# An antibody Fv against a bacterial helix-turn-helix protein

The target is a bacterial protein containing a helix-turn-helix conjugative transposon-like domain. The site is a mostly helical surface that mixes aliphatic and aromatic side chains with lysines and arginines.

Target sequence: MDKDQKHIPFAVIVAATNGDETAIQEILDFYDGYISKLSLRKLYDEYGNVYMVVDSELKGRIQAAVMDMIANFEIVVI

Starting Fv: VH: EVQLQQSGPVLVKPGASVKMSCKASGYTSTLYLFNWVKQSRGKSLEWLGLIIYQLESTTYNQKFRGKATLTVDKSSSTAYMELNSLTSEDSAVYYCARQDILIPYPSYWGQGTLVTVSA VL: DIVMTQSHKFMSTSVGDRVSITCKASQDIGDELAWFQQKPGQSPKLLIYSADDRFTGVPDRFTGSGSGTDFTFTISSVQAEDLAVYYCQQNYGQPETFGAGTKLELK

Co-folded model of the target and the binder:
Amino acid sequence: MDKDQKHIPFAVIVAATNGDETAIQEILDFYDGYISKLSLRKLYDEYGNVYMVVDSELKGRIQAAVMDMIANFEIVVI
Amino acid sequence: EVQLQQSGPVLVKPGASVKMSCKASGYTSTLYLFNWVKQSRGKSLEWLGLIIYQLESTTYNQKFRGKATLTVDKSSSTAYMELNSLTSEDSAVYYCARQDILIPYPSYWGQGTLVTVSA
Amino acid sequence: DIVMTQSHKFMSTSVGDRVSITCKASQDIGDELAWFQQKPGQSPKLLIYSADDRFTGVPDRFTGSGSGTDFTFTISSVQAEDLAVYYCQQNYGQPETFGAGTKLELK
Repeated sequence: MDKDQKHIPFAVIVAATNGDETAIQEILDFYDGYISKLSLRKLYDEYGNVYMVVDSELKGRIQAAVMDMIANFEIVVI
Repeated sequence: EVQLQQSGPVLVKPGASVKMSCKASGYTSTLYLFNWVKQSRGKSLEWLGLIIYQLESTTYNQKFRGKATLTVDKSSSTAYMELNSLTSEDSAVYYCARQDILIPYPSYWGQGTLVTVSA
Repeated sequence: DIVMTQSHKFMSTSVGDRVSITCKASQDIGDELAWFQQKPGQSPKLLIYSADDRFTGVPDRFTGSGSGTDFTFTISSVQAEDLAVYYCQQNYGQPETFGAGTKLELK
């Protein structure tokens, strides 16, 4: 997906729900900044300063849960 | 329709702890999280942290680390927040707000729990 | 922490008027800003997210604009039910932070 897109195209959503790996990756890329923020954890240096780093295991768990949600998504016209 | 029912108002003495609940109903999303937000009288809203319901992963505002503890009970679709070592500065309305993981803002809010810490 | 500043605590208006509420971030937050409405005795309600996207069910008289540090929330034709406190909120950084609120009143 284009980095400047504000919304995921409907066709990408439909393709992702049908298991299209490229479309699924586009959705994960679209949300990457947000998923990374949810995956932050604290590290402390020797001076007691706190730093926020991405927990790659947690990030992977969130990504997997998003992929599972997409795979079970039902498109409903309302 | 998503509904969040929070536990009722509490009146407690300084130094005590309180555990409040936020029960979700009417929704079947597979991935969501709860934000907790404090609103003191005459002050703005303060974010305390969040918990990802399905993963039980927590993130805390540093200001509230050690003060607030976030948990969930998956068997009852209920999120909890415990506040310890209460002081008059903890008197506020506390909201839980549910967020589907892919809508990165809290979309559905409970009615709030009023906590009053008597002097 | 990222400080969100709403310069007006109160704004007086009349039904049918256009009103704009501003919010300034202490650093560039891109478009990662939301607007909430809170009526007396009620919890906040999400109106605008990602600076200019209306949440589901929100009337089109409510609009948001801006990016970077300067954001504006506009009601094109104020209705009586729009009298509330309006908060901006950023989720670019942690902790997420809110402005102090702007109360919209009838004159």

All the structures and binding outcomes here are computed, and none is measured. Numbering runs sequentially along each chain and follows no antibody scheme. Binder residues are marked VH or VL, and unmarked residues belong to the target.

## CDR-H3 and the surrounding loops

The first swap is VH L102F, at a leucine that lies against Tyr31 and Met69 and hydrogen-bonds to Tyr31 through its backbone. The variant is predicted to bind about as well as the start, which remains the running best. Phenylalanine keeps the same partners, so the ring apparently adds little.

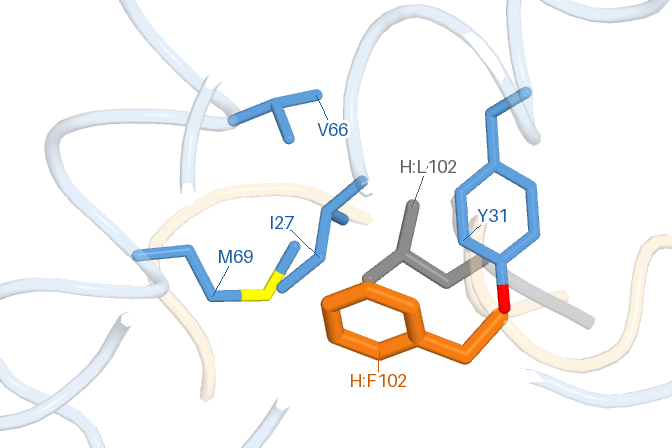
VH L102F, with the old side chain gray, the new one orange, and target Ile27, Tyr31, Val66 and Met69 blue. The close-ups each come from a single predicted structure, whose polar contacts are dashed; only those that persist from model to model count as bonds in the text.

Next come VH T30A, VH P104E and VL N91Y. The threonine grazes Met69, the proline rests on Tyr34, and the asparagine's backbone bonds to Lys37. As modelled, this variant engages the target about as strongly as the running best, and is set aside. The Tyr34 and Lys37 contacts survive and VH Ala30 gains a backbone bond to Glu74, perhaps offset by packing lost elsewhere.

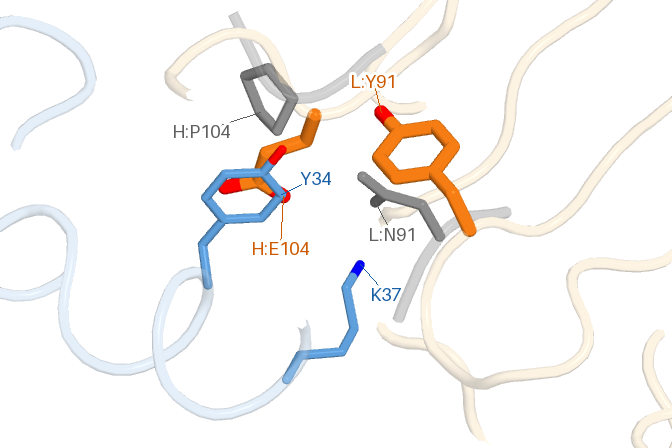
VL N91Y and VH P104E beside target Tyr34 and Lys37.

VH L55V, VL S50Q and VL Y92W replace a leucine touching Arg61 and Ile62, a serine backbone-bonded to Lys6, and a tyrosine brushing Lys37. Predicted affinity is essentially unaltered, and none is kept. VH Val55 gives up Ile62 but gains a backbone bond to Arg61, while VL Gln50 makes more contact with Lys6, possibly an even trade.

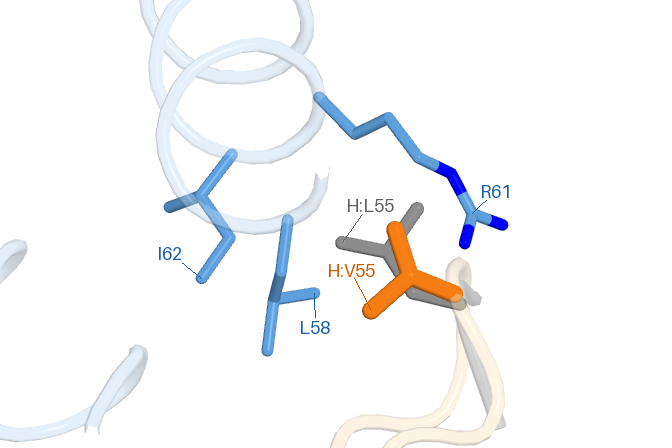
VH L55V with target Leu58, Arg61 and Ile62.

VH I101L moves the branch point of a side chain touching Leu38 and Met69. Were the binder to take it on, we would expect little change, so isoleucine stays. The leucine keeps Met69 and exchanges Leu38 for Tyr34 and Val66, suggesting that this hydrophobic patch accepts either shape.

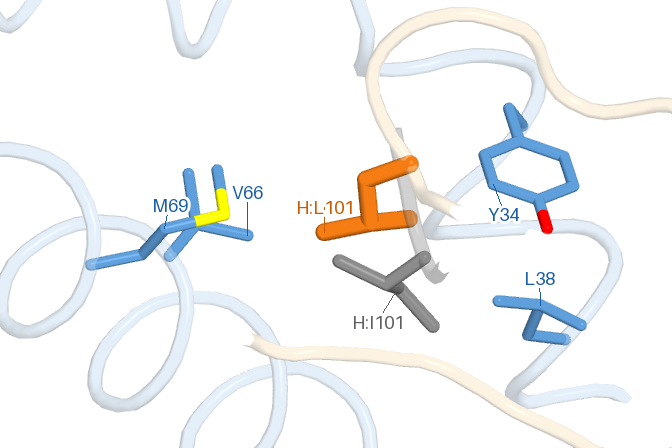
VH I101L among target Tyr34, Leu38, Val66 and Met69.

## Around the target's arginines and tyrosines

VH S57E replaces a small CDR-H2 residue resting on Leu58. This variant is predicted to bind better and becomes the running best. Glutamate retains Leu58, lies along Arg61, and forms salt bridges with both Arg41 and Arg61. Bringing a negative charge within reach of both arginines is the likely benefit.

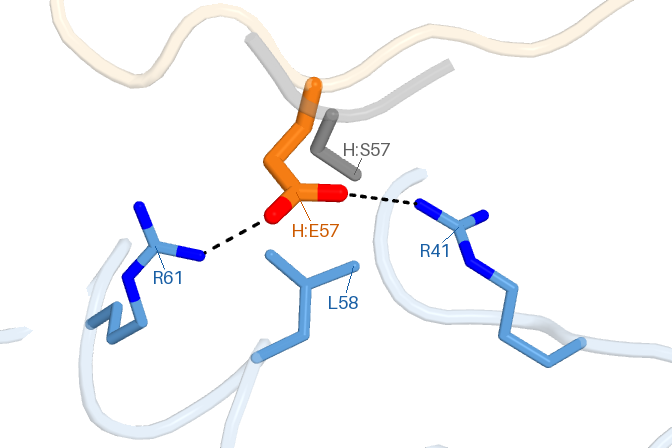
VH S57E with target Arg41, Leu58 and Arg61.

VH Q99E alters a CDR-H3 glutamine that hydrogen-bonds to Tyr34. In the model, the variant engages the target more strongly than the running best, and the swap is carried forward. Glutamate keeps the bond and also presses against the tyrosine. A carboxylate probably accepts the phenolic hydrogen more effectively than an amide does.

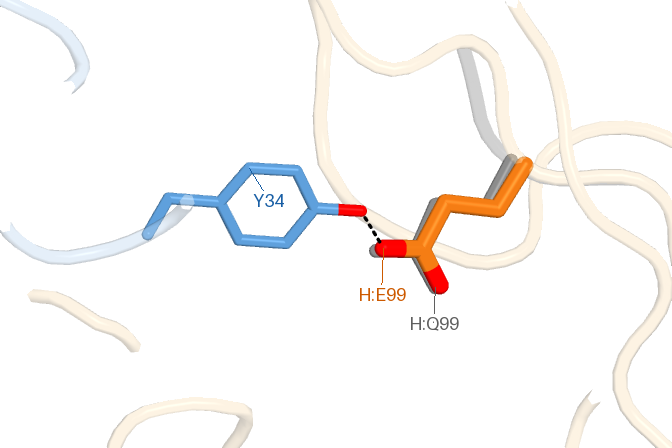
VH Q99E beside target Tyr34.

VH L102Y arrives with VL D53M and VL N91F. The leucine now only skims Tyr31, Met69 and Phe73, the aspartate bonds to His7, and the asparagine bonds to Lys37 through backbone and side chain. Computed affinity is about the same, so the running best stands. VH Tyr102 reaches Val76, VL Met53 leans on Lys6, and VL Phe91 keeps just the backbone bond. New bonds from CDR-H1 to Glu74 may balance those lost.

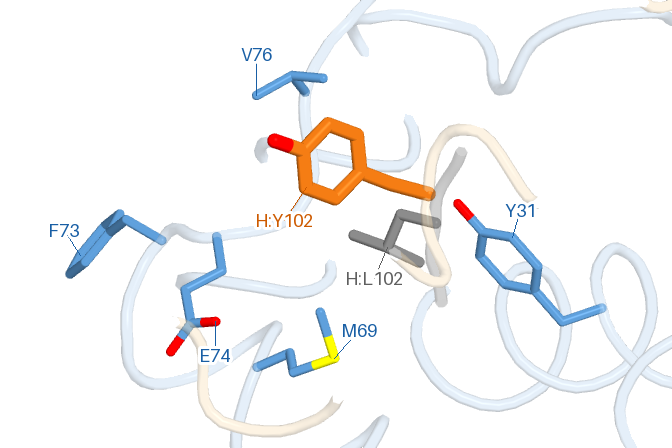
VH L102Y with target Tyr31, Met69, Phe73, Glu74 and Val76.

The next variant combines VH L50W, VH L55I and VH P104M. The first leucine contacts Leu38, the second contacts Arg61 and Ile62, and the proline sits on Tyr34. Taking these on is predicted to improve binding, and all three enter the running best. The old partners remain, and VH Met104 also reaches Tyr31. The pose shifts, breaking polar links to Lys6 and Lys42. Fuller hydrophobic packing is a plausible cause, though no single swap can claim the credit.

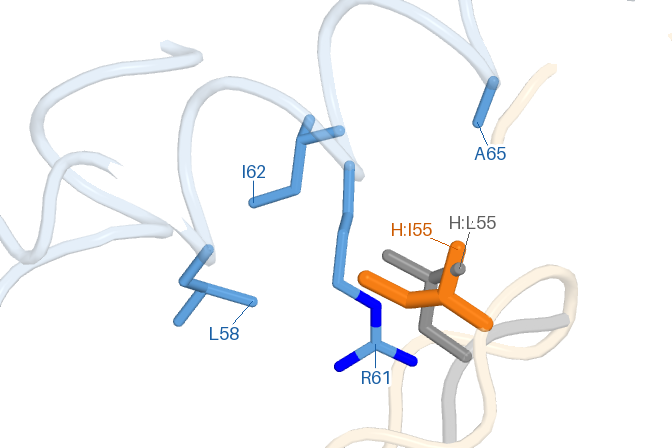
VH L55I with target Leu58, Arg61, Ile62 and Ala65.

## Along CDR-H2

VH T58P replaces a threonine whose backbone bonds to Arg41. The variant is predicted to bind about as well and is not adopted. Proline makes no lasting contact, while VH Gln62 regains Lys42 and VL Gln94 meets target Met52. The backbone bond seems either dispensable or compensated.

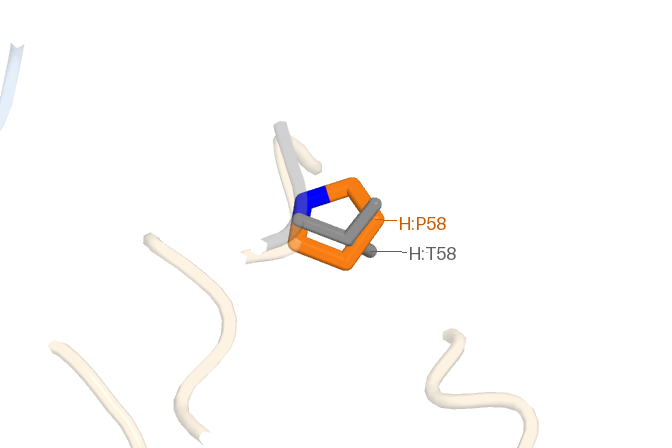
VH T58P, with no target residue near enough to draw.

VH I52L reshapes a side chain that now spans Leu38 and Ile62. The modelled variant engages the target less strongly than the running best and is dropped. Leucine holds Ile62 but loses Leu38, and VH Leu31 slips off Ala65. Isoleucine's shape probably bridges the two target side chains better than leucine's.

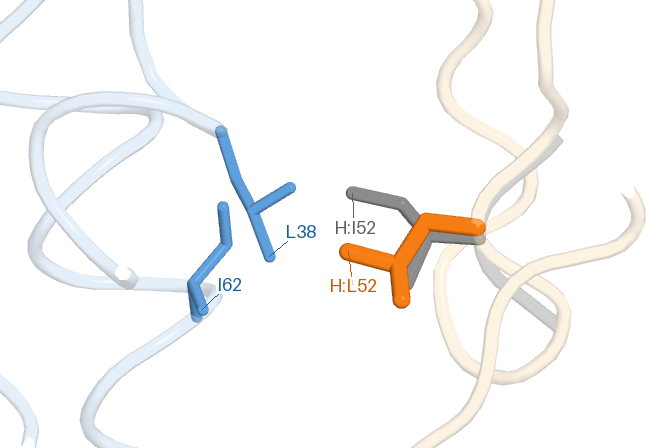
VH I52L with target Leu38 and Ile62.

VH T30N, VH I52M and VH E57D change a threonine now resting on Met69, that same bridging isoleucine, and the glutamate paired with both arginines. Predicted affinity is severely compromised, and the swaps are discarded. VH Asn30 only grazes Asn72, while VH Met52 keeps both partners. VH Asp57 holds Arg41 but loses Arg61, and neighbouring hydrogen bonds to both arginines disappear. Aspartate's shorter reach is the natural suspect, although this variant does not isolate it.

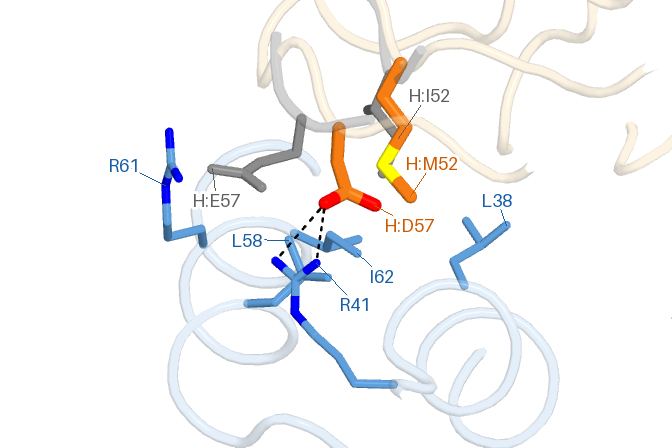
VH E57D and VH I52M with target Leu38, Arg41, Leu58, Arg61 and Ile62.

## The VL loops and the rim

VL G93S adds a side chain at a CDR-L3 position with no stable target contact. With this swap we would expect no real change in binding, and glycine stays. Serine finds no partner either, which is presumably why.

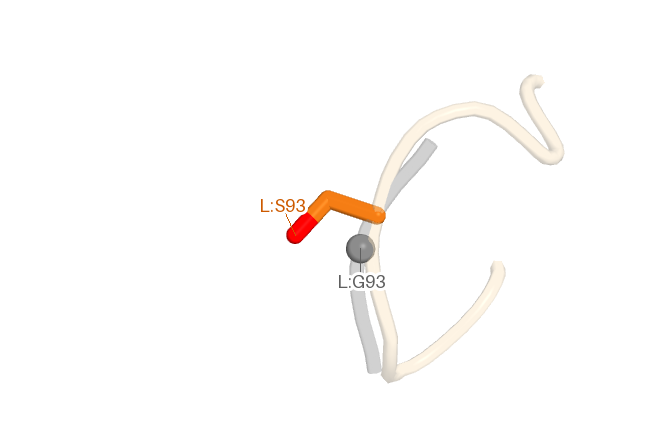
VL G93S, with no target residue close enough to show.

VH S29I, VH T58D and VH M104L replace a serine skimming Met69, Asn72 and Phe73, the threonine bonded to Arg41, and the methionine covering Tyr31 and Tyr34. The variant is predicted to bind worse and is not kept. VH Ile29 settles on Phe73, but VH Asp58 loses Arg41 and VH Leu104 loses Tyr31. Since VH T58P shed the same Arg41 bond without penalty, the lost tyrosine contact or the added charge may matter more, but the effects cannot be separated.

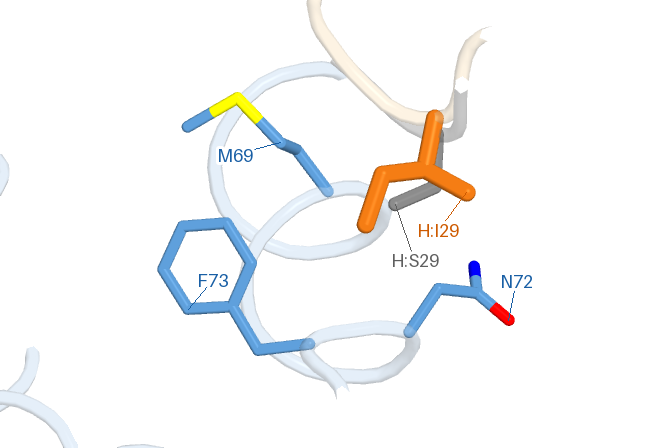
VH S29I near target Met69, Asn72 and Phe73.

Of the residues replaced in VH Y32A, VL D31S and VL G93S, only the aspartate touches the target, at Lys3. The variant is computed to engage about as strongly as the running best, which stands. None of the new residues makes a stable contact, and VH Leu31 leaves Ala65, so neither that packing nor the aspartate's looks essential.

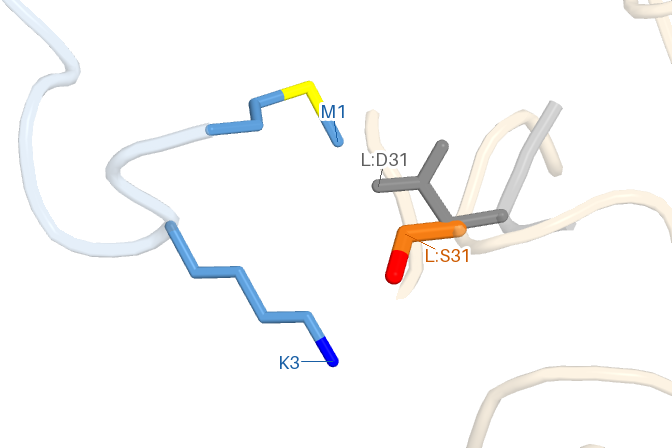
VL D31S near target Met1 and Lys3.

VH Y53F, VL E32Q and VL P95V alter residues whose only contact is the glutamate's light touch on Lys37. Predicted affinity is again about the same, and none is retained. The replacements stay clear of the target. VL Gln94 gains bonds to the backbone of Lys37 and Leu40 while VH Leu31 loses Ala65, apparently with little net effect.

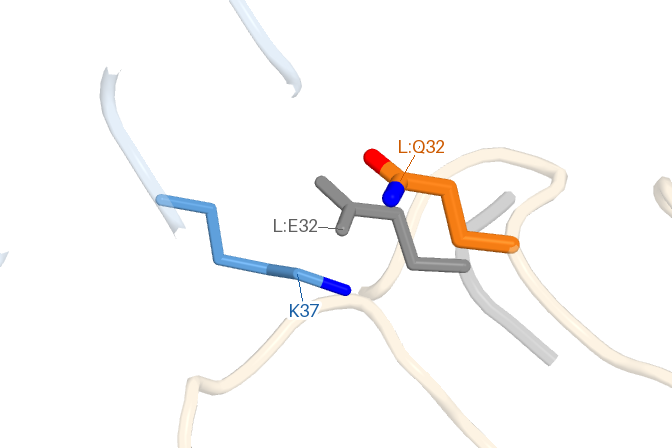
VL E32Q near target Lys37.

VL N91Y now comes alone, at the asparagine whose backbone bonds to Lys37. Were the binder to take it on, the predicted result would be a large loss of binding, so asparagine stays. The backbone bond persists, but VH Ile52 loses Leu38, and VH Thr30 and VH Ile101 lose Met69, even as VH Leu102 gains Tyr31 and Met69. Tyrosine and phenylalanine were both tolerated here in combinations before the pose shifted. Perhaps the present interface cannot fit a ring without disturbing VH, or the earlier companion swaps masked the cost.

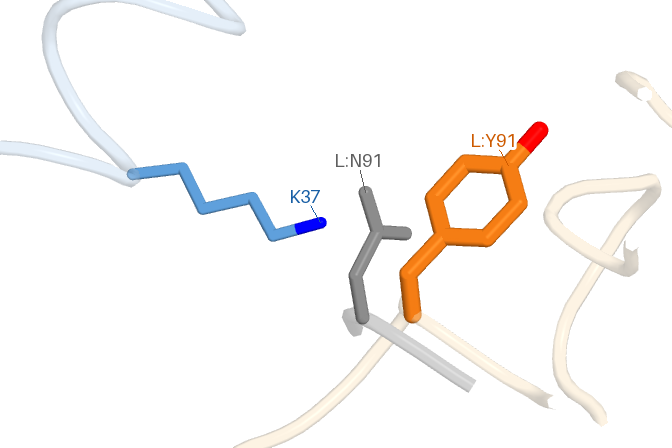
VL N91Y beside target Lys37.

## The interface as a whole

The best design overall carries VH L50W, L55I, S57E, Q99E and P104M. It is predicted to bind far better than the start, with moderate confidence in the modelled interface.

Final Fv: VH: EVQLQQSGPVLVKPGASVKMSCKASGYTSTLYLFNWVKQSRGKSLEWLGWIIYQIEETTYNQKFRGKATLTVDKSSSTAYMELNSLTSEDSAVYYCAREDILIMYPSYWGQGTLVTVSA VL: DIVMTQSHKFMSTSVGDRVSITCKASQDIGDELAWFQQKPGQSPKLLIYSADDRFTGVPDRFTGSGSGTDFTFTISSVQAEDLAVYYCQQNYGQPETFGAGTKLELK

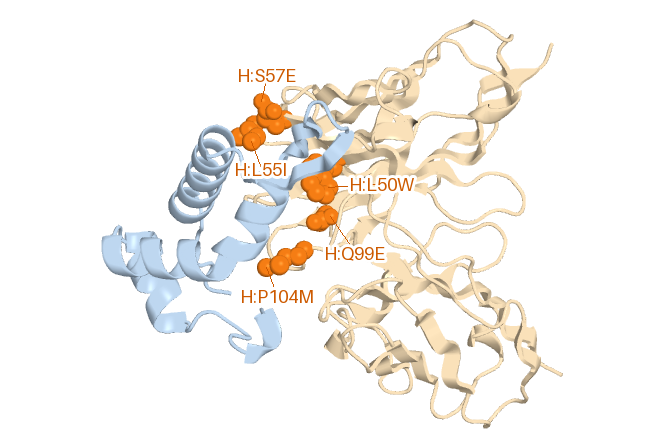
The final complex, with the target pale blue, the binder pale orange, and side chains that differ from the start as orange spheres.

The predictions favor an interface carried by VH, with well-placed acids beside a hydrophobic core. The clearest preferences are glutamate at VH 57, long enough to reach both Arg41 and Arg61, and glutamate at VH 99, bonding to Tyr34. Isoleucine suits VH 52, spanning Leu38 and Ile62. VH Trp50, VH Ile55 and VH Met104 are favored as a set, covering Leu38, Arg61, Ile62 and the two tyrosines, while an aliphatic residue at VH 101 meets Met69.

The predictions argue against leucine at VH 52 and, in this pose, tyrosine at VL 91. Less certainly, because those swaps came in groups, they argue against shortening VH Glu57 or VH Met104. Swaps at positions with little target contact offer no predicted gain.